A binder for this HAD family hydrolase had to solve a problem of charge. The site held a cluster of aspartates, bordered by arginines and by aromatic and sulfur-containing side chains. Carboxylates are costly to strip of water, so a protein that covers them generally has to supply polar partners in return.

Target sequence: MNVVFFDVDGVLNSEKFLCEKHGEFINPKNVANLKMVVDATGAKLVMTSDWRKQVIDKDISKAHVRELIDRLADAGMEVYGATSSGDELRSKYGDYTRACAVKDYVTANSVEGYVILDDMDMDWEAHELDSHWINTENVLVGLSEADARNAISIINK

Starting minibinder, 92 residues: SEAFRKAVKEYADEILDKIEDEVSLTDAQYQKAKDLLLKLIEEHIELFEAINDPQGFMIKVGSKAPKILDNMGVYSDKQLDKIKDIFDDVLD

Modelled complex:
Amino acid sequence: MNVVFFDVDGVLNSEKFLCEKHGEFINPKNVANLKMVVDATGAKLVMTSDWRKQVIDKDISKAHVRELIDRLADAGMEVYGATSSGDELRSKYGDYTRACAVKDYVTANSVEGYVILDDMDMDWEAHELDSHWINTENVLVGLSEADARNAISIINK
Amino acid sequence: SEAFRKAVKEYADEILDKIEDEVSLTDAQYQKAKDLLLKLIEEHIELFEAINDPQGFMIKVGSKAPKILDNMGVYSDKQLDKIKDIFDDVLD
Repeated sequence: MNVVFFDVDGVLNSEKFLCEKHGEFINPKNVANLKMVVDATGAKLVMTSDWRKQVIDKDISKAHVRELIDRLADAGMEVYGATSSGDELRSKYGDYTRACAVKDYVTANSVEGYVILDDMDMDWEAHELDSHWINTENVLVGLSEADARNAISIINK
Repeated sequence: SEAFRKAVKEYADEILDKIEDEVSLTDAQYQKAKDLLLKLIEEHIELFEAINDPQGFMIKVGSKAPKILDNMGVYSDKQLDKIKDIFDDVLD
């Protein structure tokens, strides 16, 4: 399967969006760009975010979780899975980074093409993941249309 | 402005007080969380002061802090879940 590993903050929102749209968490423009990647590649959505447990558990008592699920559903998308918890990875490997979590998922699953959408360097190079990482712009934009085109290219490589 | 910075300090103080009281952390874990929160505030406060939205600023800080704490690898999932709940409760 193809996979998009995605964070939420800095990817499906930006600092500008959060400040200007007080009370909203998910920018539909970023979701439309994520949909472009999914439509072009058939990729499954796998969360790396610190939101991932709440989203997998469908804890809709949390406004941000409910909004994410609703915004994805409006675009015809759903979260397929999540990377393992920090406790699980520390138990298995002795430490945890987000890069370790992605590497573990790729190793444990039949992952073909994949991309990592994240606005921060989470030690990607140390786990040989830097060629799969798209560093999204977290201040103004989040996941851009150009980022989506680059993601499609990375997945189809 | 002074009112913006005071409001930010009040949010930060409330979050840190609740973390200390409600999350079972070692002294080292607490100090790391405090140092990170104050660092994130210091790095971003001038940009957001012109917007004059202290709650929006702290929501932004609260979106980054748990992500960075998690990647430090020294907090359990239970400790992180409690920290996230505290940010949600204070900033709701």

All structures and outcomes here came from computation rather than experiment. Each mutant was made from, and compared with, the best design so far, called the incumbent.

## Mutant 1: position 67

Against the incumbent, lysine 67 to aspartate lost on predicted binding. Lys67, on binder helix 3, had formed salt bridges with target Asp7, Asp118 and Asp119 while lying against Met120 and Met122. The mutant could not be placed reliably, but an acid would probably be repelled by that cluster.

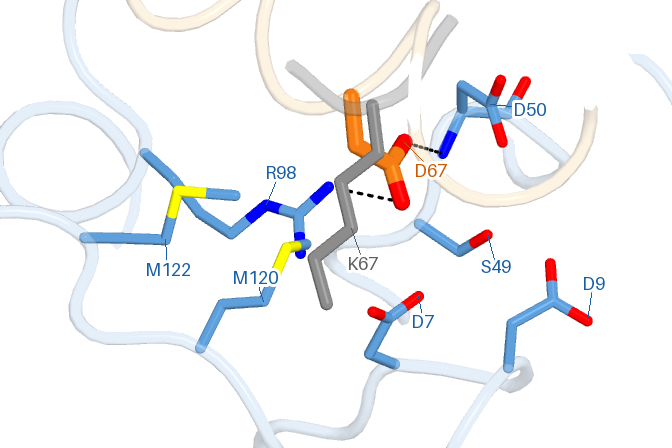
Lysine 67 (gray) to aspartate (orange), with target residues including Asp7, Asp9 and Arg98 in blue. Only one of the repeated predictions is pictured each time, with dashes for its possible hydrogen bonds; the text follows the consensus of the predictions, so the two can differ.

## Mutant 2: positions 77 and 81

With aspartate 77 to leucine and aspartate 81 to asparagine, modelled binding trailed that of the incumbent. On binder helix 4, Asp77 had hydrogen-bonded to target Ser85 and the backbone of Gly86 and Asp87, whereas Asp81 only grazed target Lys53. Leucine's side chain cannot make such bonds, a plausible cause, although the pose was uncertain and neither mutation was tested alone.

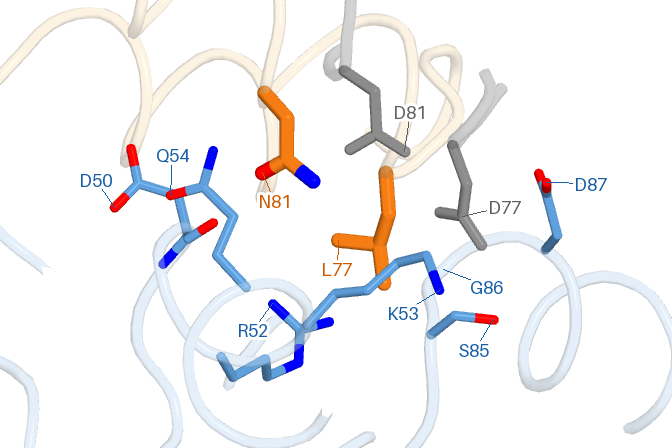
Aspartate 77 to leucine and aspartate 81 to asparagine, near target Lys53, Ser85, Gly86 and Asp87.

## Mutant 3: position 48

As a result of phenylalanine 48 to aspartate, predicted affinity was essentially neither gained nor lost. The ring, on binder helix 2, had rested on target Glu15 and Cys19, and aspartate found no lasting partner. A new salt bridge from binder Lys64 to target Glu15 may have compensated. Phe48 stayed.

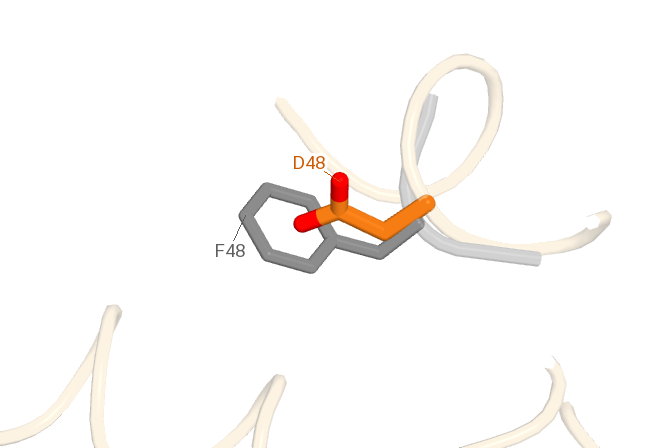
Phenylalanine 48 to aspartate, with the old binder laid onto the new pose and no target residue near enough to draw.

## Mutant 4: position 71

According to the prediction, asparagine 71 to aspartate made the binder worse at holding the target. This helix 3 amide had touched target Thr97 and Met122 and hydrogen-bonded to the backbone of Arg98. No dependable pose emerged, but the two side chains are so alike in shape that the added charge or lost hydrogen-bond donor seemed responsible.

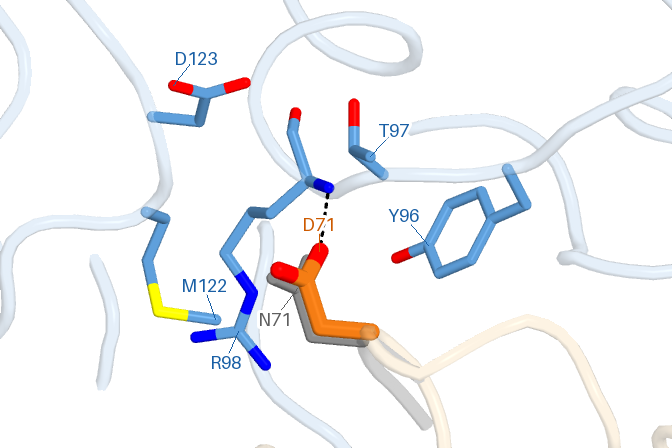
Asparagine 71 to aspartate, near target Thr97, Arg98, Met122 and Asp123.

## Mutant 5: positions 67 and 85

Per the model, binding moved downward after lysine 67 to arginine and aspartate 85 to glycine. Arginine kept the positive charge but may have fitted the aspartate cluster poorly. Glycine removed the side chain that had paired with target Lys62, and could also have loosened binder helix 4. The pose was unresolved and the effects could not be separated.

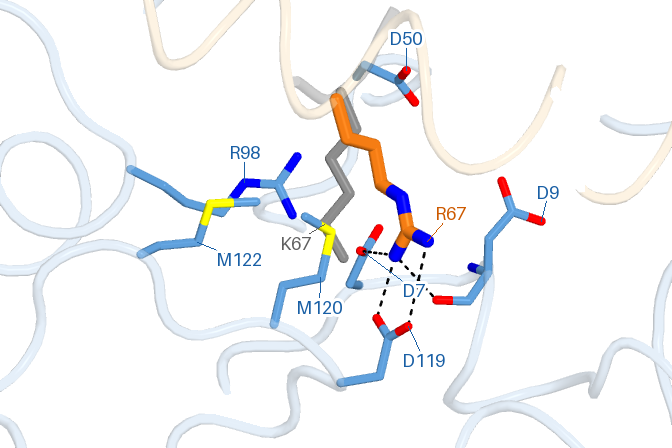
Lysine 67 to arginine, near target Asp7, Asp119, Met120 and Met122.

## Mutant 6: position 53

Aspartate 53 to asparagine roughly tied with the incumbent on predicted binding. In a binder loop, Asp53 had only brushed target Cys19 and His22. Asparagine settled against Cys19 and hydrogen-bonded to its backbone, yet these contacts brought no clear benefit, and the starting design remained the incumbent.

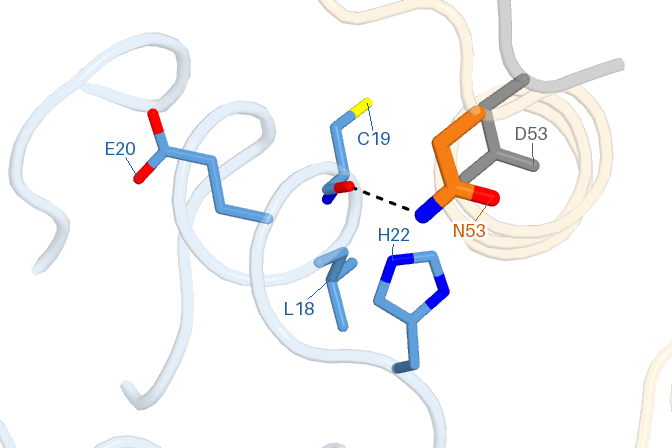
Aspartate 53 to asparagine, near target Leu18, Cys19, Glu20 and His22.

## Mutant 7: position 84

Computed binding by the lysine 84 to arginine mutant surpassed that of the incumbent. From binder helix 4, lysine had touched target Asp50 and hydrogen-bonded to its backbone. Arginine formed salt bridges with target Asp9 and Asp50 and lay against Trp51. Its broad, flat guanidinium group probably suited a spot with both carboxylates and an aromatic ring. Elsewhere, binder Lys67 gained a hydrogen bond to the target's Asp9 backbone. Arg84 was carried forward.

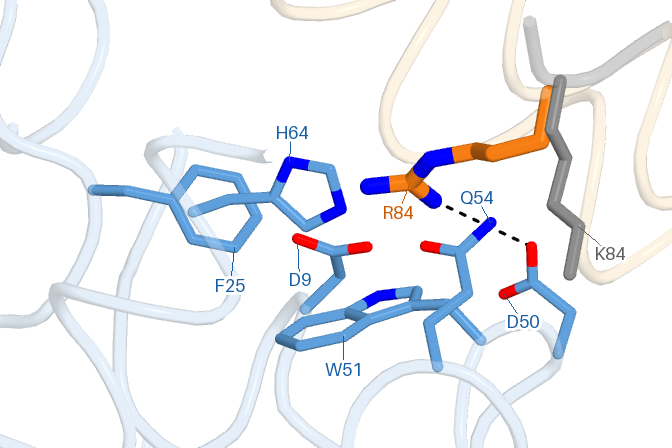
Lysine 84 to arginine, near target Asp9, Asp50 and Trp51.

## Mutant 8: positions 67 and 81

As a result of lysine 67 to leucine and aspartate 81 to histidine, much predicted affinity was lost. Leucine had no charge to offer target Asp7, Asp118 and Asp119. Since binder Asp81 had scarcely reached target Gln54, position 67 was the likelier cause, though the mutations came together and gave no trustworthy pose.

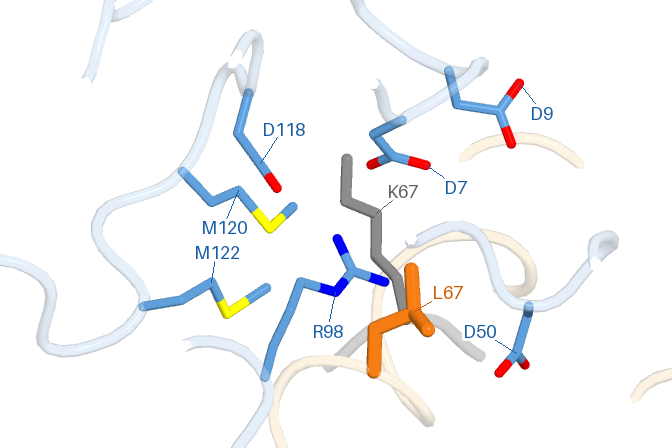
Lysine 67 to leucine, near target Asp7, Asp118, Met120 and Met122.

## Mutant 9: position 67

Lysine 67 to threonine was predicted to make the binder far worse at holding the target. This time the loss belonged to position 67 alone. The new geometry was uncertain, but a short, neutral side chain could not replace lysine's salt bridges to the target aspartates, and its hydroxyl was apparently no substitute.

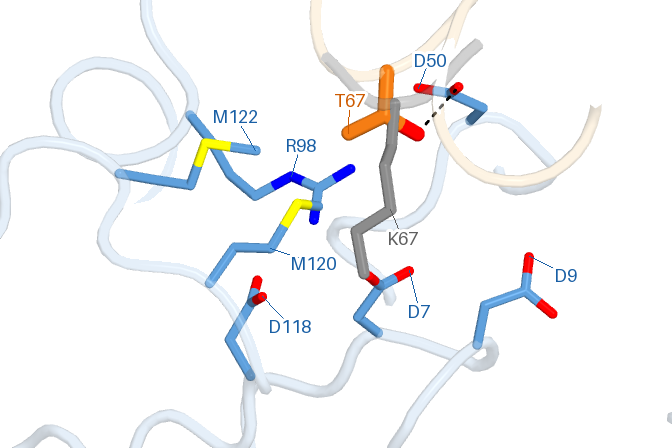
Lysine 67 to threonine, near target Asp7, Asp9 and Asp118.

## Mutant 10: positions 77 and 88

Modelled binding fell steeply after aspartate 77 to arginine and aspartate 88 to glutamine. Binder Asp88 had made only glancing contact with target His64. Binder Asp77 sat beside the like-charged target Asp87, so a cation might have looked attractive, but arginine probably could not reproduce the hydrogen bonds there. With paired mutations and no reliable pose, this remained an inference.

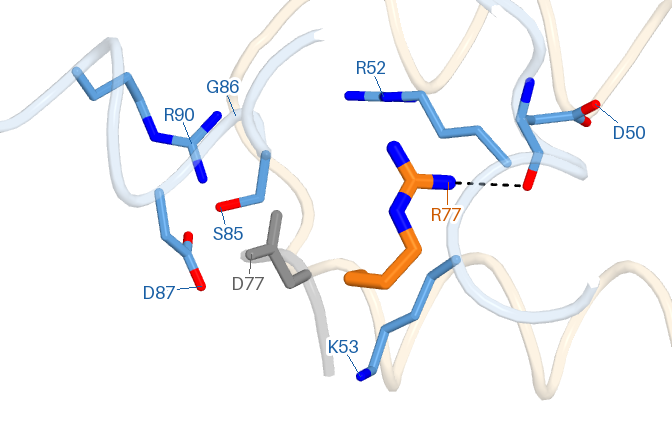
Aspartate 77 to arginine, near target Ser85, Gly86, Asp87 and Arg90.

## Mutant 11: position 77

Against the incumbent, aspartate 77 to asparagine lost on computed binding. Asparagine merely touched target Ser85, and the hydrogen bonds to Ser85, Gly86 and Asp87 disappeared. Gains elsewhere, including a salt bridge from binder Asp70 to target Arg98, did not make up the difference. Target Gly86 and Asp87 begin a helix, where exposed backbone NH groups often favor a carboxylate, which could explain why even this close analogue fell short.

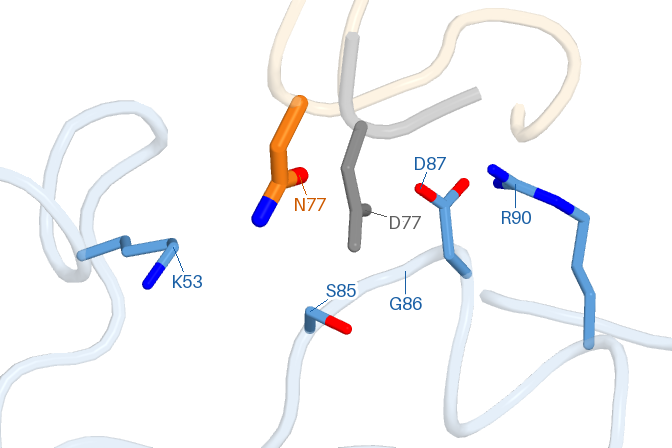
Aspartate 77 to asparagine, near target Ser85, Gly86 and Asp87.

## Mutant 12: positions 71 and 77

With asparagine 71 to histidine and aspartate 77 to histidine, predicted binding trailed far behind the incumbent's. Both original side chains had hydrogen-bonded to target backbone, the first at Arg98 and the second at Gly86 and Asp87. Bulkier rings may have spoiled that geometry, but the complex was too uncertain to show how, or which mattered more.

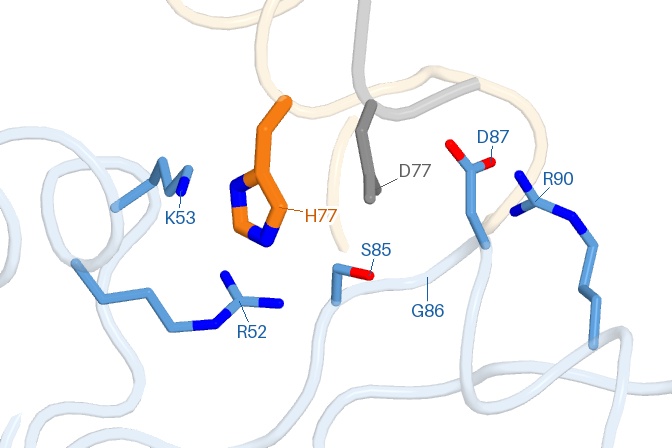
Aspartate 77 to histidine, near target Arg52, Ser85, Gly86 and Asp87.

## Mutant 13: positions 63, 71 and 77

Serine 63 to asparagine, asparagine 71 to tyrosine and aspartate 77 to glutamine together cost a great deal of predicted affinity. Binder Ser63 had rested against target Asp9. No convincing pose was found, and the loss could not be apportioned, though larger residues again replaced the short hydrogen-bonding side chains at 71 and 77. The incumbent still carried only the Arg84 mutation.

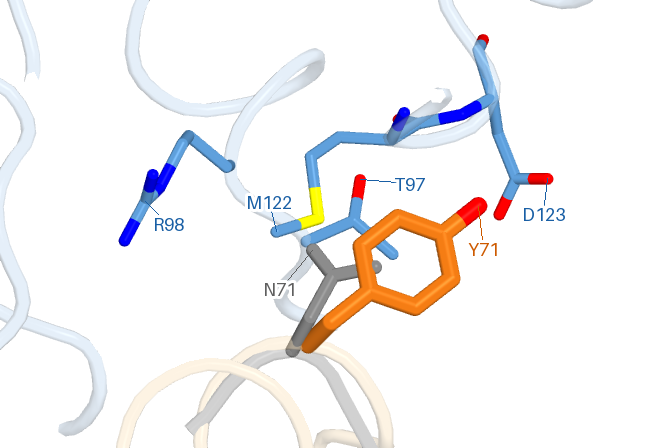
Asparagine 71 to tyrosine, with the mutant laid onto the earlier design's pose, near target Thr97, Arg98 and Met122.

## Mutant 14: positions 63 and 64

According to the prediction, serine 63 to phenylalanine and lysine 64 to arginine made the binder far better at holding the target. On helix 3, phenylalanine kept serine's contact with target Asp9 and also reached Phe25, Trp51 and His64, apparently filling an aromatic recess. Binder Lys64 had been paired with target Glu15, whereas arginine bridged to target Asp9 and Asp119, touched Met120 and hydrogen-bonded to Asn138. Binder Lys60 also switched from target Glu15 to Asp9. Either mutation or both could have driven the gain, and both were kept.

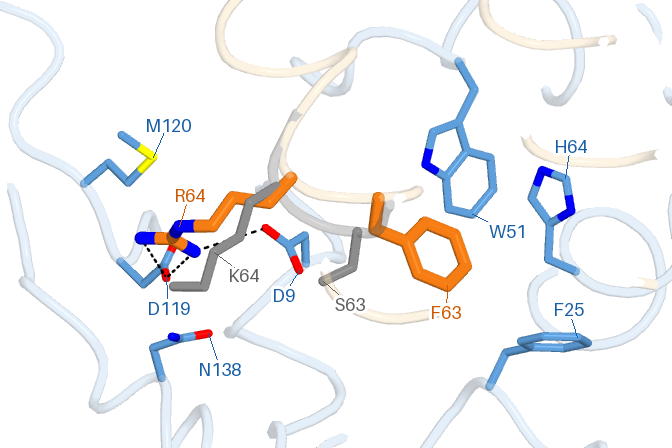
Serine 63 to phenylalanine and lysine 64 to arginine, near target Asp9, Phe25, Trp51, His64 and Asp119.

## Mutant 15: positions 59, 67 and 76

Per the model, binding dropped sharply after isoleucine 59 to valine, lysine 67 to asparagine and serine 76 to arginine. Valine preserved a contact with target Phe25. Arg76, in a binder loop, gained a salt bridge to target Asp87 but approached the like-charged Arg90. Binder Asn67 hydrogen-bonded to target Asp7, Arg98 and the Asp50 backbone, yet lysine's salt bridges were gone. Earlier mutants made that the most plausible cause.

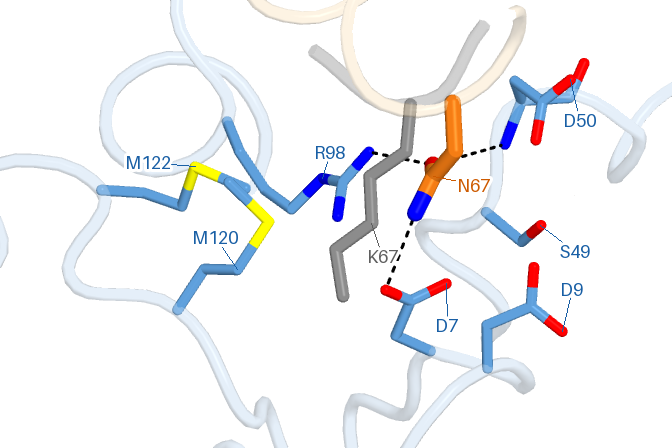
Lysine 67 to asparagine, near target Asp7, Asp50 and Arg98.

## Mutant 16: position 66

Proline 66 to methionine came out about level with the incumbent on predicted binding. Both residues, on binder helix 3, only skimmed target Asp50, so the longer side chain apparently found little to grip. Pro66 was retained.

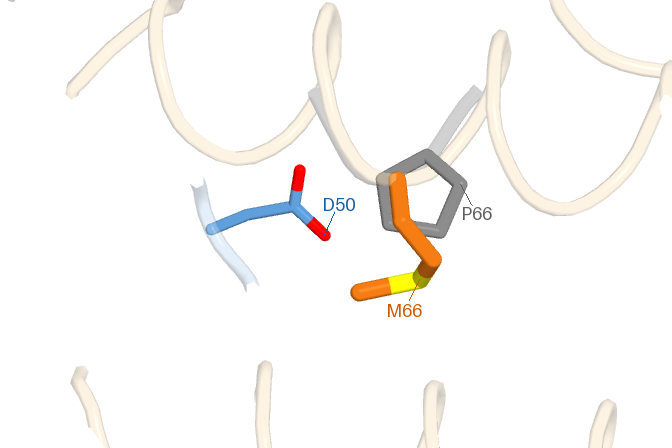
Proline 66 to methionine, near target Asp50.

## Mutant 17: position 53

Modelled binding by the aspartate 53 to asparagine mutant surpassed that of the current incumbent. Binder Asp53 by now lay against target His22. Asparagine kept that contact, added Cys19 and hydrogen-bonded to its backbone. Nearby, binder Phe48 reached target Lys16 and Val139, and binder Ile51 reached target Glu20. The same mutation had tied earlier, so its value seemed to depend on the surrounding interface. Asn53 was carried forward.

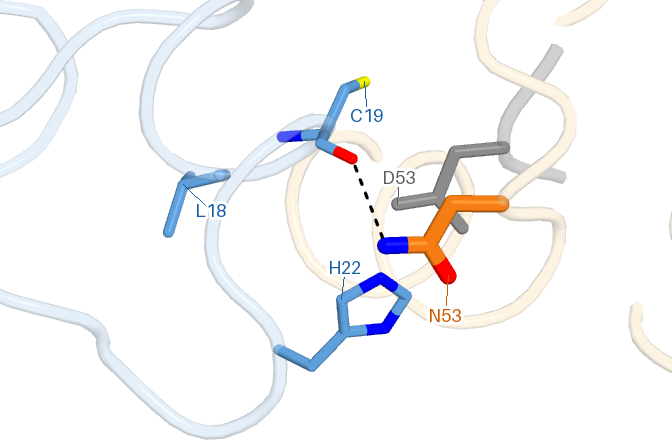
Aspartate 53 to asparagine, near target Leu18, Cys19 and His22.

## Mutant 18: positions 44, 55 and 60

As a result of histidine 44 to arginine, glutamine 55 to arginine and lysine 60 to methionine, predicted affinity was gained. On binder helix 2, Arg44 turned a hydrogen bond with target Glu15 into a salt bridge. On helix 3, Arg55 hardly met the target, while Met60 gave up lysine's bonds to target Asp9 and Asn138 and lay along Glu15, Leu18 and Cys19. Binder Arg64 also picked up target Glu15. Nonpolar packing and new charge pairing may both have helped, but no mutation was isolated. All were kept.

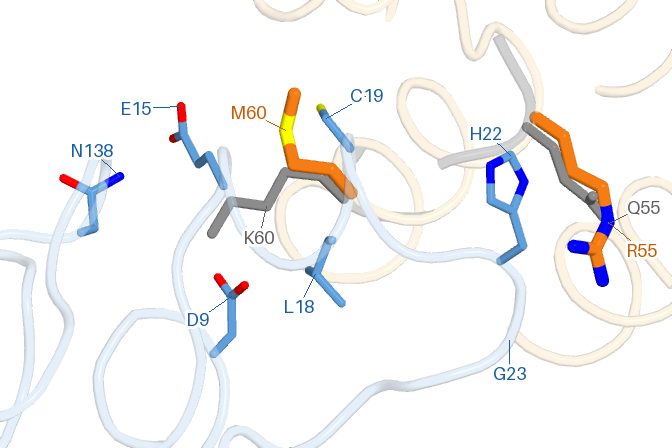
Lysine 60 to methionine and glutamine 55 to arginine, near target Glu15, Leu18, Cys19 and His22.

## The resulting design

Mutant 18 was the best of the series, with a confidently modelled interface and predicted binding far better than the start's. It carried Arg44, Asn53, Arg55, Met60, Phe63, Arg64 and Arg84.

Final sequence: SEAFRKAVKEYADEILDKIEDEVSLTDAQYQKAKDLLLKLIEERIELFEAINNPRGFMIMVGFRAPKILDNMGVYSDKQLDKIRDIFDDVLD

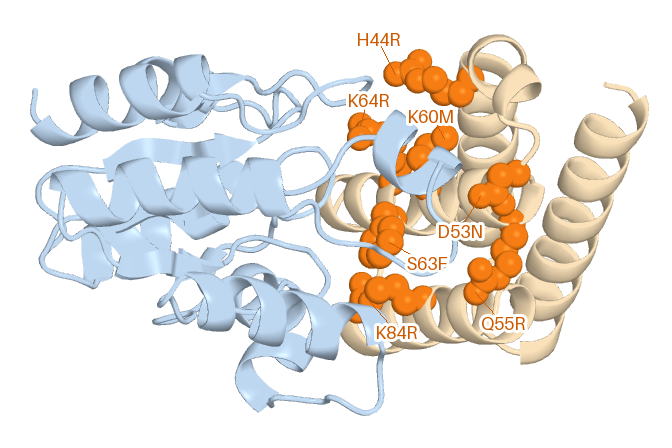
The whole final complex, with the target pale blue, the binder pale orange and side chains that differ from the start as orange spheres.

The predictions favored positive charge facing the target's aspartate cluster: lysine at binder position 67, supported by arginine at 84 and, as part of a paired change, at 64. They also favored short hydrogen-bonding side chains against target backbone, namely Asn71, Asp77 and, in the later background, Asn53. Around this polar core, the best design placed Phe63 against target Phe25 and Trp51, Met60 against target Leu18 and Cys19, and Arg44 beside target Glu15, although none of these was tested singly. Binder positions 48 and 66 tolerated the replacements tried.

The changes to avoid were replacements of binder Lys67, Asn71 or Asp77. Every mutant that altered any of them lost predicted binding, even when the substitution was conservative or removed an apparent clash of like charges.